# Mutating a nanobody against human deoxyribonuclease-1

The target was human deoxyribonuclease-1: LKIAAFNIQTFGETKMSNATLVSYIVQILSRYDIALVQEVRDSHLTAVGKLLDNLNQDAPDTYHYVVSEPLGRNSYKERYLFVYRPDQVSAVDSYYYDDGCEPCGNDTFNREPAIVRFFSRFTEVREFAIVPLHAAPGDAVAEIDALYDVYLDVQEKWGLEDVMLMGDFNAGCSYVRPSQWSSIRLWTSPTFQWLIPDSADTTATPTHCAYDRIVVAGMLLRGAVVPDSALPFNFQAAYGLSDQLAQAISDHYPVEVMLK

The starting nanobody, numbered sequentially along its chain, was: QWQLVESGGGLVQAGGSLRLSCTASGFTIEIYRMGWYRQTAGNEREWVALISRGGSTDYADSVKGRFTISRDNAKNTVYLQMNSLKPEDTAVYYCTADSGLGAMTANEYWGQGTPVTVSS

Predicted starting complex, target first:
């Protein structure tokens, strides 16, 4: 079972109107049984619909989807989008994380996780949750730390300890400095295994940063990870793309992992 | 290739009963929320009943106490038992499946419909 998180920079109608970019995005996403797409700016789901039409161009129901409402504190909003192969895996439940105190003004997340529970008979873990996050860059430390509380909430709500937390955490360079890692419970707790190291380059730009991460918890899920399978997919190198074309697709690479 | 096929519709006298069936092919219903909708000529589709993955049921007020939704995951089939039928129940009945993902938008599937006519 191949799973990825892909921040597709400014994914929307404009990007999806370019047939060359659509072709590469579809080729990248077609590698995966589950793909989380972030930075989806699509108020009427037109771009999402076009993506699914292209993913399913050879046969209907090759890919299914789950998509959140637009999320964000301000008028700039993004959706979390999951595309998945229904012959390999099923989306069986979902909810939005609630920070627990809207009247108090304690709104930790700019874009609260839209959590999805998946089932697959083709993995040793069988059932697990995916917690997505596209962290606000200026609040990355606080939002990454708060994923610890999201994990506890998933356990309380679903009785499920097998959880994958993934996405563009902005977890590197200037947004999370080395001295700040000790304050991030998701990092310091031995419950969690970080599969994408801070030495990785998850950007499709000259910047070398490990912004995009995959973090796993739960004995079955951690044991199901194929060794050495968690890495960025450098689609620029894989497809022989110019810098200009690679960055037109996205300024991030997908981060991927295999489950046995 | 994912299909829902309804059966069991027809003509029935007021006060009578019908049992609708909906069989899925190409997927298993075990992990899906299943439902029934109905549509009269010239009107929008109206929700009738839902049954969750775990078997919890919910009904439109107009059918509560008269209709019962059930599922048989082993037969890949969902049922609507319709009792005490009224002329107002005359409609085309559609079976649905969706992932039951609550506040999120996801794929959903519809059958072709089975007509039910309740004569006075």
């Amino acid at each position: 079972l191949k799973i990825a998180a892909f921040n597709i920079q400014t994914f929307g109608e404009t990007k999806m109107s370019n047939a060359t970019l659509v072709s590469y995005i579809v080729q990248i996403l077609s590698r995966y049984d589950i793909a989380l797409v972030q930075e989806v700016r699509d108020s009427h789901l037109t771009a999402v619909g076009k993506l699914l039409d292209n993913l399913n161009q050879d046969a209907p129901d090759t890919y299914h989807y789950v998509v959140s409402e637009p999320l964000g504190r301000n008028s700039y909003k993004e959706r979390y989008l999951f595309v998945y192969r229904p012959d390999q895996v099923s989306a069986v439940d979902s909810y939005y994380y609630d920070d627990g105190c809207e009247p108090c003004g304690n709104d930790t997340f700019n874009r609260e996780p839209a959590i999805v529970r998946f089932f697959s008979r083709f993995t040793e873990v069988r059932e697990f949750a995916i917690v997505p996050l596209h962290a606000a860059p200026g609040d990355a430390v606080a939002e990454i730390d708060a994923l610890y509380d999201v994990y506890l909430d998933v356990q309380e709500k679903w009785g499920l300890e097998d959880v994958m937390l993934m996405g563009d955490f902005n977890a590197g360079c200037s947004y999370v400095r080395p001295s700040q890692w000790s304050s991030i419970r998701l990092w310091t707790s031995p419950t969690f295994q970080w599969l994408i190291p801070d030495s990785a380059d998850t950007t499709a730009t000259p910047t070398h940063c490990a912004y995009d991460r995959i973090v796993v918890a739960g004995m079955l899920l951690r044991g199901a990870v194929v060794p050495d399978s968690a890495l960025p997919f450098n689609f620029q190198a894989a497809y022989g793309l110019s810098d200009q074309l690679a960055q037109a697709i996205s300024d991030h690479y997908p981060v991927e992992v295999m489950l046995k | 290739q994912w299909q829902l096929v309804e059966s069991g519709g027809g003509l029935v006298q007021a006060g009578g009963s019908l049992r609708l069936s909906c069989t899925a092919s190409g997927f298993t219903i075990e992990i899906y929320r299943m439902g029934w909708y109905r549509q009269t000529a010239g009107n929008e589709r109206e929700w009738v009943a839902l049954i969750s993955r775990g078997g919890s049921t919910d009904y439109a007020d107009s059918v509560k106490g008269r209709f019962t939704i059930s599922r048989d995951n082993a037969k890949n089939t969902v049922y609507l038992q319709m009792n005490s039928l009224k002329p107002e129940d005359t409609a085309v009945y559609y079976c649905t499946a969706d992932s039951g993902l609550g506040a999120m938008t996801a794929n959903e599937y519809w059958g072709q419909g089975t007509p039910v006519t309740v004569s006075s």

Every structure and every change in binding below came from prediction, not measurement.

## CDR1 and the middle of CDR3

The first design, Ile31Leu + Asn107Val, was predicted to weaken binding. These mutations sat in the nanobody's CDR1 and CDR3 loops, respectively. Neither this design nor the starting one could be placed reliably on the target, so no contacts explained the difference. The starting design remained the parent sequence, the best so far and the basis for further mutations.

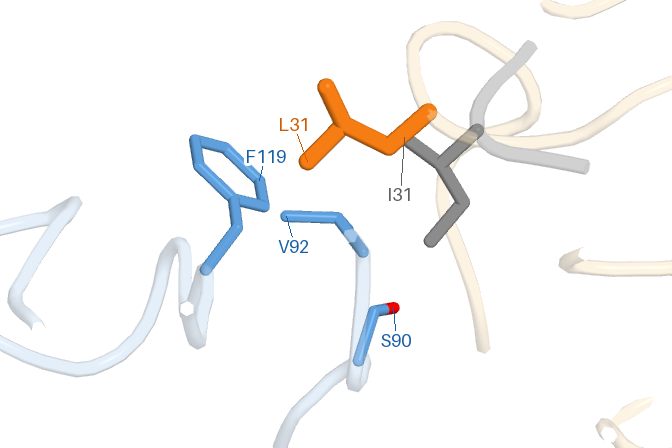
Ile31Leu is shown with the old side chain in gray, the new one in orange and target residues Ser90, Val92 and Phe119 in blue. These views use one predicted model apiece and draw its polar contacts as dashes; the text goes by what most predictions agree on, which may be fewer bonds.

Leu101Ser + Met104Lys + Thr105Ile, all in CDR3, also reduced predicted binding. The design traded hydrophobic side chains at 101 and 104 for polar or charged ones and removed the hydroxyl at 105. With the binding geometry still uncertain, the cause was unclear.

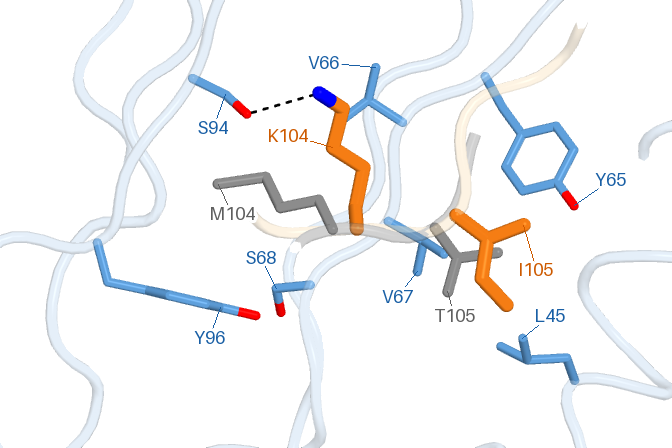
Met104Lys and Thr105Ile are shown with target residues including Tyr65, Val66, Val67 and Tyr96.

With Leu101Met + Ala103Val, predicted binding was essentially unchanged. Both CDR3 positions stayed nonpolar, and the nanobody still lacked a well-defined position on the target. The parent sequence was kept.

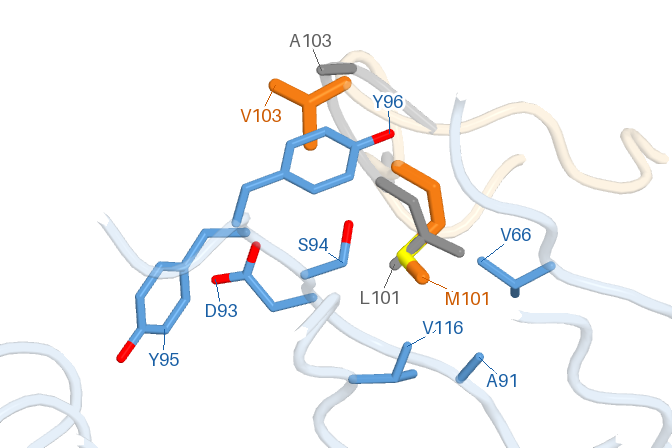
Leu101Met and Ala103Val are shown with target residues including Ala91, Asp93, Ser94 and Tyr96.

Ile31Val + Leu101Thr was expected to enhance affinity and became the parent sequence. A credible binding mode now emerged. Val31 rested against target Ser90 and Phe119, while Thr101 lay against target Ala91, Asp93 and Ser94, with a backbone hydrogen bond to Ser94. A small polar residue may have suited that partly polar strand better than leucine, although serine had not rescued the earlier combination. Neither mutation was tested alone.

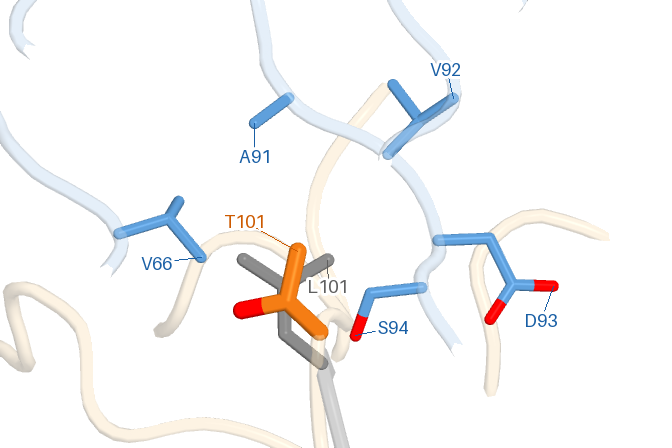
Leu101Thr is shown with target Val66 and the stretch from Ala91 to Ser94.

## CDR3 along the target's strands

Ser99Met + Ala103Phe + Asn107Val was predicted to diminish binding sharply. In the parent sequence, Ser99 touched target Ala91 and Ala103 touched target Tyr96. Asn107 sat against target His64 and Tyr65 and hydrogen-bonded to the Tyr65 backbone. The mutant could no longer be placed with confidence. Valine cannot form a side-chain hydrogen bond, and phenylalanine may have crowded its site, but the individual effects could not be separated.

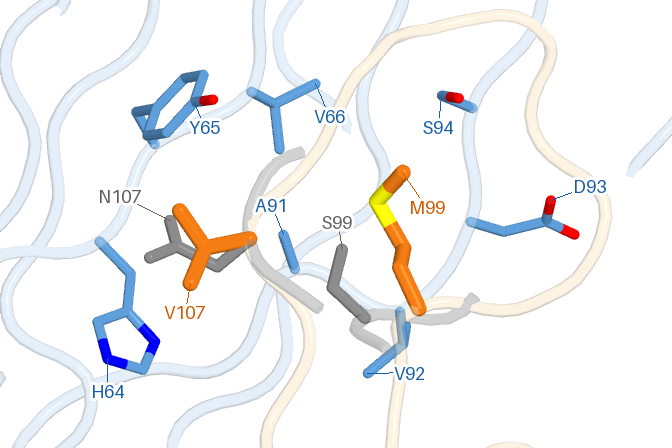
Ser99Met and Asn107Val are shown with target His64 to Val66 and Ala91 to Ser94.

Predicted binding was also greatly reduced by Ser99Phe + Ala106Ile. The original small side chains had fitted against target Ala91 and Val66, respectively, and enlarging both left no dependable binding mode. A rigid ring or a branched side chain may have been too bulky so close to the strands.

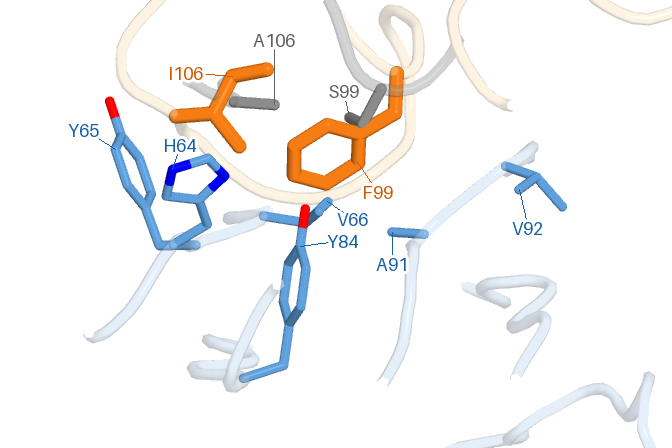
Ser99Phe and Ala106Ile are overlaid on the parent sequence's pose, with target residues including Val66, Tyr84 and Ala91.

Thr28Val + Ser99Met + Gly100Gln was predicted to boost binding greatly, and all three mutations were carried forward. Where Ser99 had reached only target Ala91, Met99 spanned Val66, Ala91, Val92 and Asp93. Gly100 had merely grazed target Val92 and Asp93, whereas Gln100 leaned on Asp93 and formed a main-chain hydrogen bond with the Val92 backbone. In CDR1, position 28 went from no lasting contact to brushing target Phe119 and Arg121.

Elsewhere, Tyr32 gained contact with target Ser90, and the Thr101 backbone bonded to target Asp93. Tyr109 switched its hydrogen bond from target Asp61 to Tyr84, while Trp2 and Arg53 lost their packing against target Asp61 and Val92, respectively. Flexible methionine plausibly filled nonpolar space across the strands, though the credit belonged to the whole set. Its presence here suggested that the earlier Ser99Met design had suffered from its companion mutations.

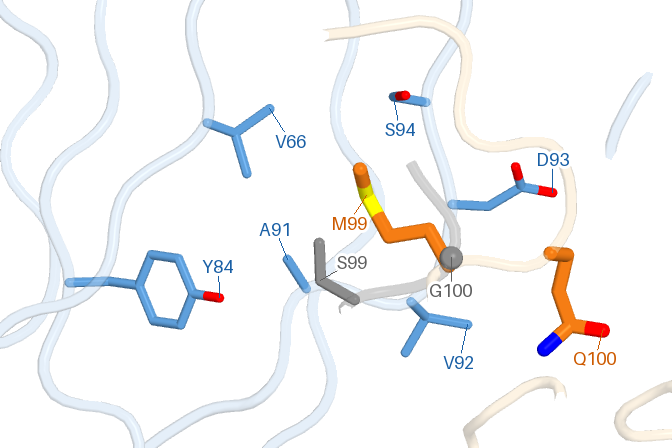
Ser99Met and Gly100Gln are shown with target Val66, Tyr84 and Ala91 to Ser94.

## CDR1 and CDR3 around target Ser90 to Ser94

Gly26Ala + Tyr32Asn + Gln100Asn was expected to reduce affinity substantially. Gly26 had lightly touched target Asp87, Tyr32 had packed against and hydrogen-bonded to target Ser90, and Gln100 had engaged target Val92 and Asp93. The mutant had no trustworthy placement. Shortening the side chains at 32 and 100 could have cost packing, and losing glycine could have strained CDR1.

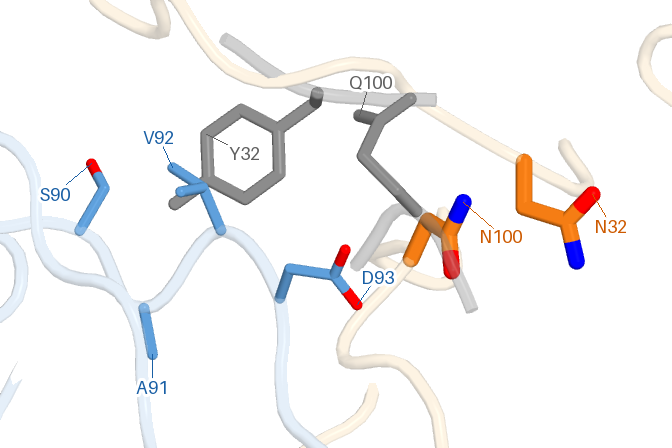
Gln100Asn and Tyr32Asn are shown with target Ser90 to Asp93.

For Met99Pro + Glu108Ser, predicted binding fell steeply. The binding mode again became uncertain. Glu108 had made no persistent target contact, whereas Met99 had bridged target Val66 and Ala91 to Asp93, making proline the likelier cause.

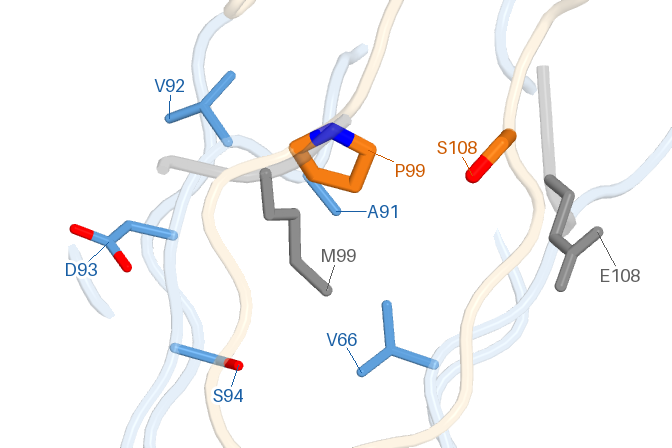
Met99Pro and Glu108Ser are shown with target Val66 and Ala91 to Ser94.

Met99Pro alone was likewise predicted to weaken binding severely. Methionine's broad packing gave way to a backbone hydrogen bond with target Asp93. The loop's contacts shifted: Gln100 paired with the backbone of target Ser94, and Thr101 met target Val66 but lost its hydrogen bonds to Asp93. Trp2 also regained target Asp61. These new contacts apparently could not offset losing a long nonpolar side chain and constraining the backbone.

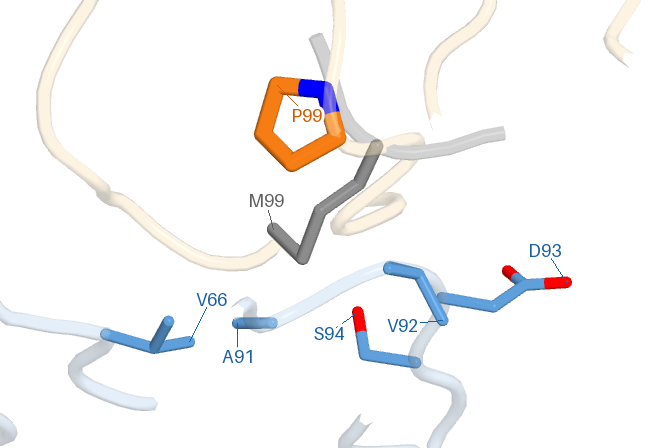
Met99Pro is shown with target Val66 and Ala91 to Ser94.

Val31Ile + Gln100Gly, which restored two starting residues, strongly reduced predicted binding. Val31 had nestled against target Val92 and Phe119, and Gln100 had paired with the Val92 backbone. The mutant could not be positioned reliably. Isoleucine may have been too large for that patch, or glycine too flexible to hold the backbone pairing.

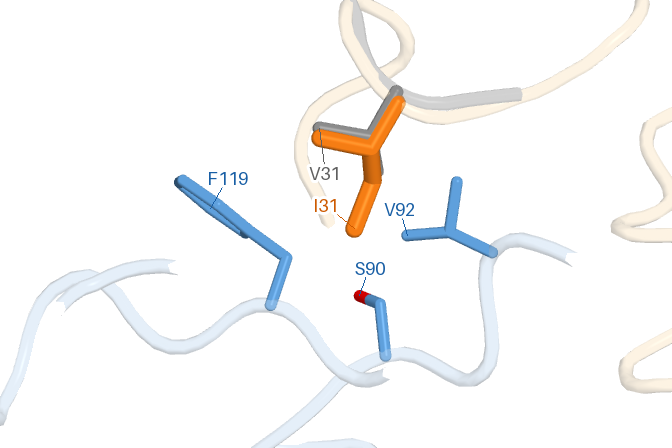
Val31Ile is overlaid on the parent sequence's pose, with target Ser90, Val92 and Phe119.

Gln100Arg + Asn107Ser was predicted to diminish binding greatly. Ser107 kept the same kinds of contact with target His64 and Tyr65 that asparagine had made. Arg100 still touched target Asp93 but formed no salt bridge, and its backbone partner moved from target Val92 to Ser94. Thr105 gained target Leu45, while Thr101 lost its hydrogen bonds to target Asp93. This resembled the shift seen with proline and pointed toward position 100, without proving it responsible.

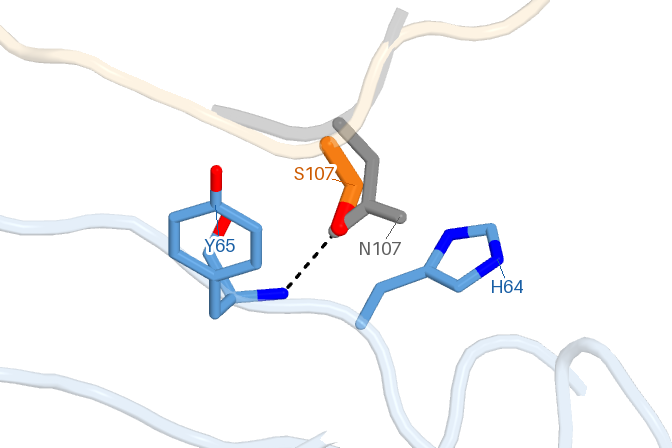
Asn107Ser is shown with target His64 and Tyr65.

Tyr32Leu, alone in CDR1, was predicted to strengthen binding and was adopted into the parent sequence. Tyrosine's hydrogen bond to target Ser90 disappeared, and leucine only skimmed target Ser90, Ala91 and Val92. Trp2 gained contact with target Asp61, and Tyr109 settled against target Pro86 while losing hydrogen bonds to His64 and Tyr84. Met104 lost target Ser68. These contacts did not readily explain the gain, though a smaller nonpolar residue might have let neighboring loops sit more comfortably.

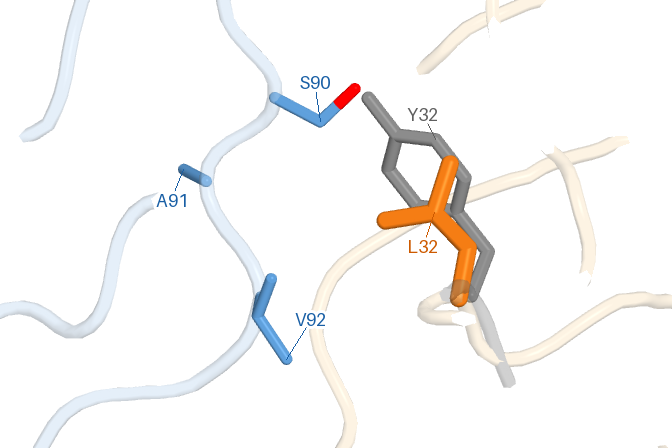
Tyr32Leu is shown with target Ser90, Ala91 and Val92.

The double reversion Met99Ser + Gln100Gly was expected to reduce affinity by a wide margin. Met99 had covered target Val66 and Ala91 to Ser94, but serine hardly reached Ala91 and Val92. Gly100 paired with the backbone of target Ser94 instead of Val92, and Thr101 again lost its hydrogen bonds to target Asp93. Leu32 gained packing against target Val92, while Val28 lost target Phe119. Together, Met99 and Gln100 seemed to hold CDR3 in register along the strand.

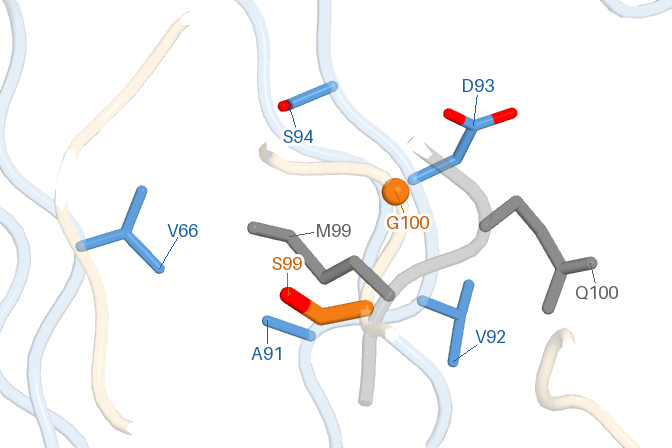
Met99Ser and Gln100Gly are shown with target Val66 and Ala91 to Ser94.

## The whole interface

The best design was Thr28Val + Ile31Val + Tyr32Leu + Ser99Met + Gly100Gln + Leu101Thr. Its predicted binding was greatly improved over the start, and its interface was modelled with confidence.

Its sequence was: QWQLVESGGGLVQAGGSLRLSCTASGFVIEVLRMGWYRQTAGNEREWVALISRGGSTDYADSVKGRFTISRDNAKNTVYLQMNSLKPEDTAVYYCTADMQTGAMTANEYWGQGTPVTVSS

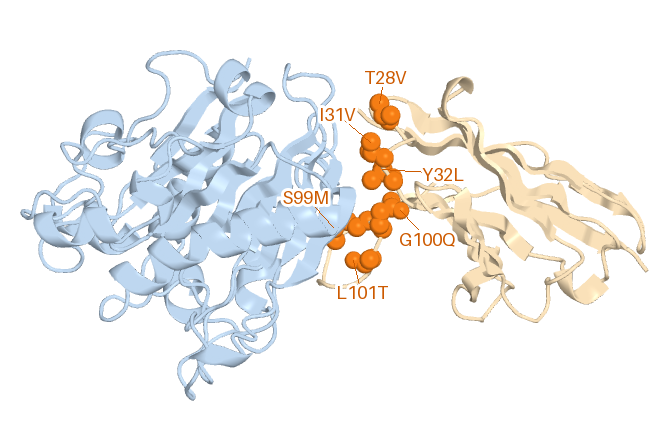
The final complex is shown with the target in pale blue, the nanobody in pale orange and the mutated side chains as orange spheres.

The predictions favored a CDR3 lying across the target's His64 to Val67 and Ser90 to Tyr96 strands. That meant a long, flexible, nonpolar side chain at binder position 99, glutamine at 100 with its backbone paired to target Val92, and a small polar threonine at 101 bonding to target Asp93 and Ser94. In CDR1, they favored compact valines at 28 and 31 against target Phe119, and leucine over tyrosine at 32. Only positions 32 and 99 were probed by single mutations.

Retained binder residues completed the modelled interface. Nonpolar Met104 reached target Val66, Tyr95, Tyr96 and Ala114, and small Ala106 fitted against target Val66. Thr105 and Asn107 paired with the backbones of target Val67 and Tyr65, and Arg53 formed a salt bridge with target Glu127 despite lying near target Arg117.

The predictions argued against proline at 99 and, less certainly, against replacing Gln100 or putting bulky residues at 103 and 106. They also disfavored mutations that drew the backbone of position 100 toward target Ser94 and broke the hydrogen bonds between Thr101 and target Asp93.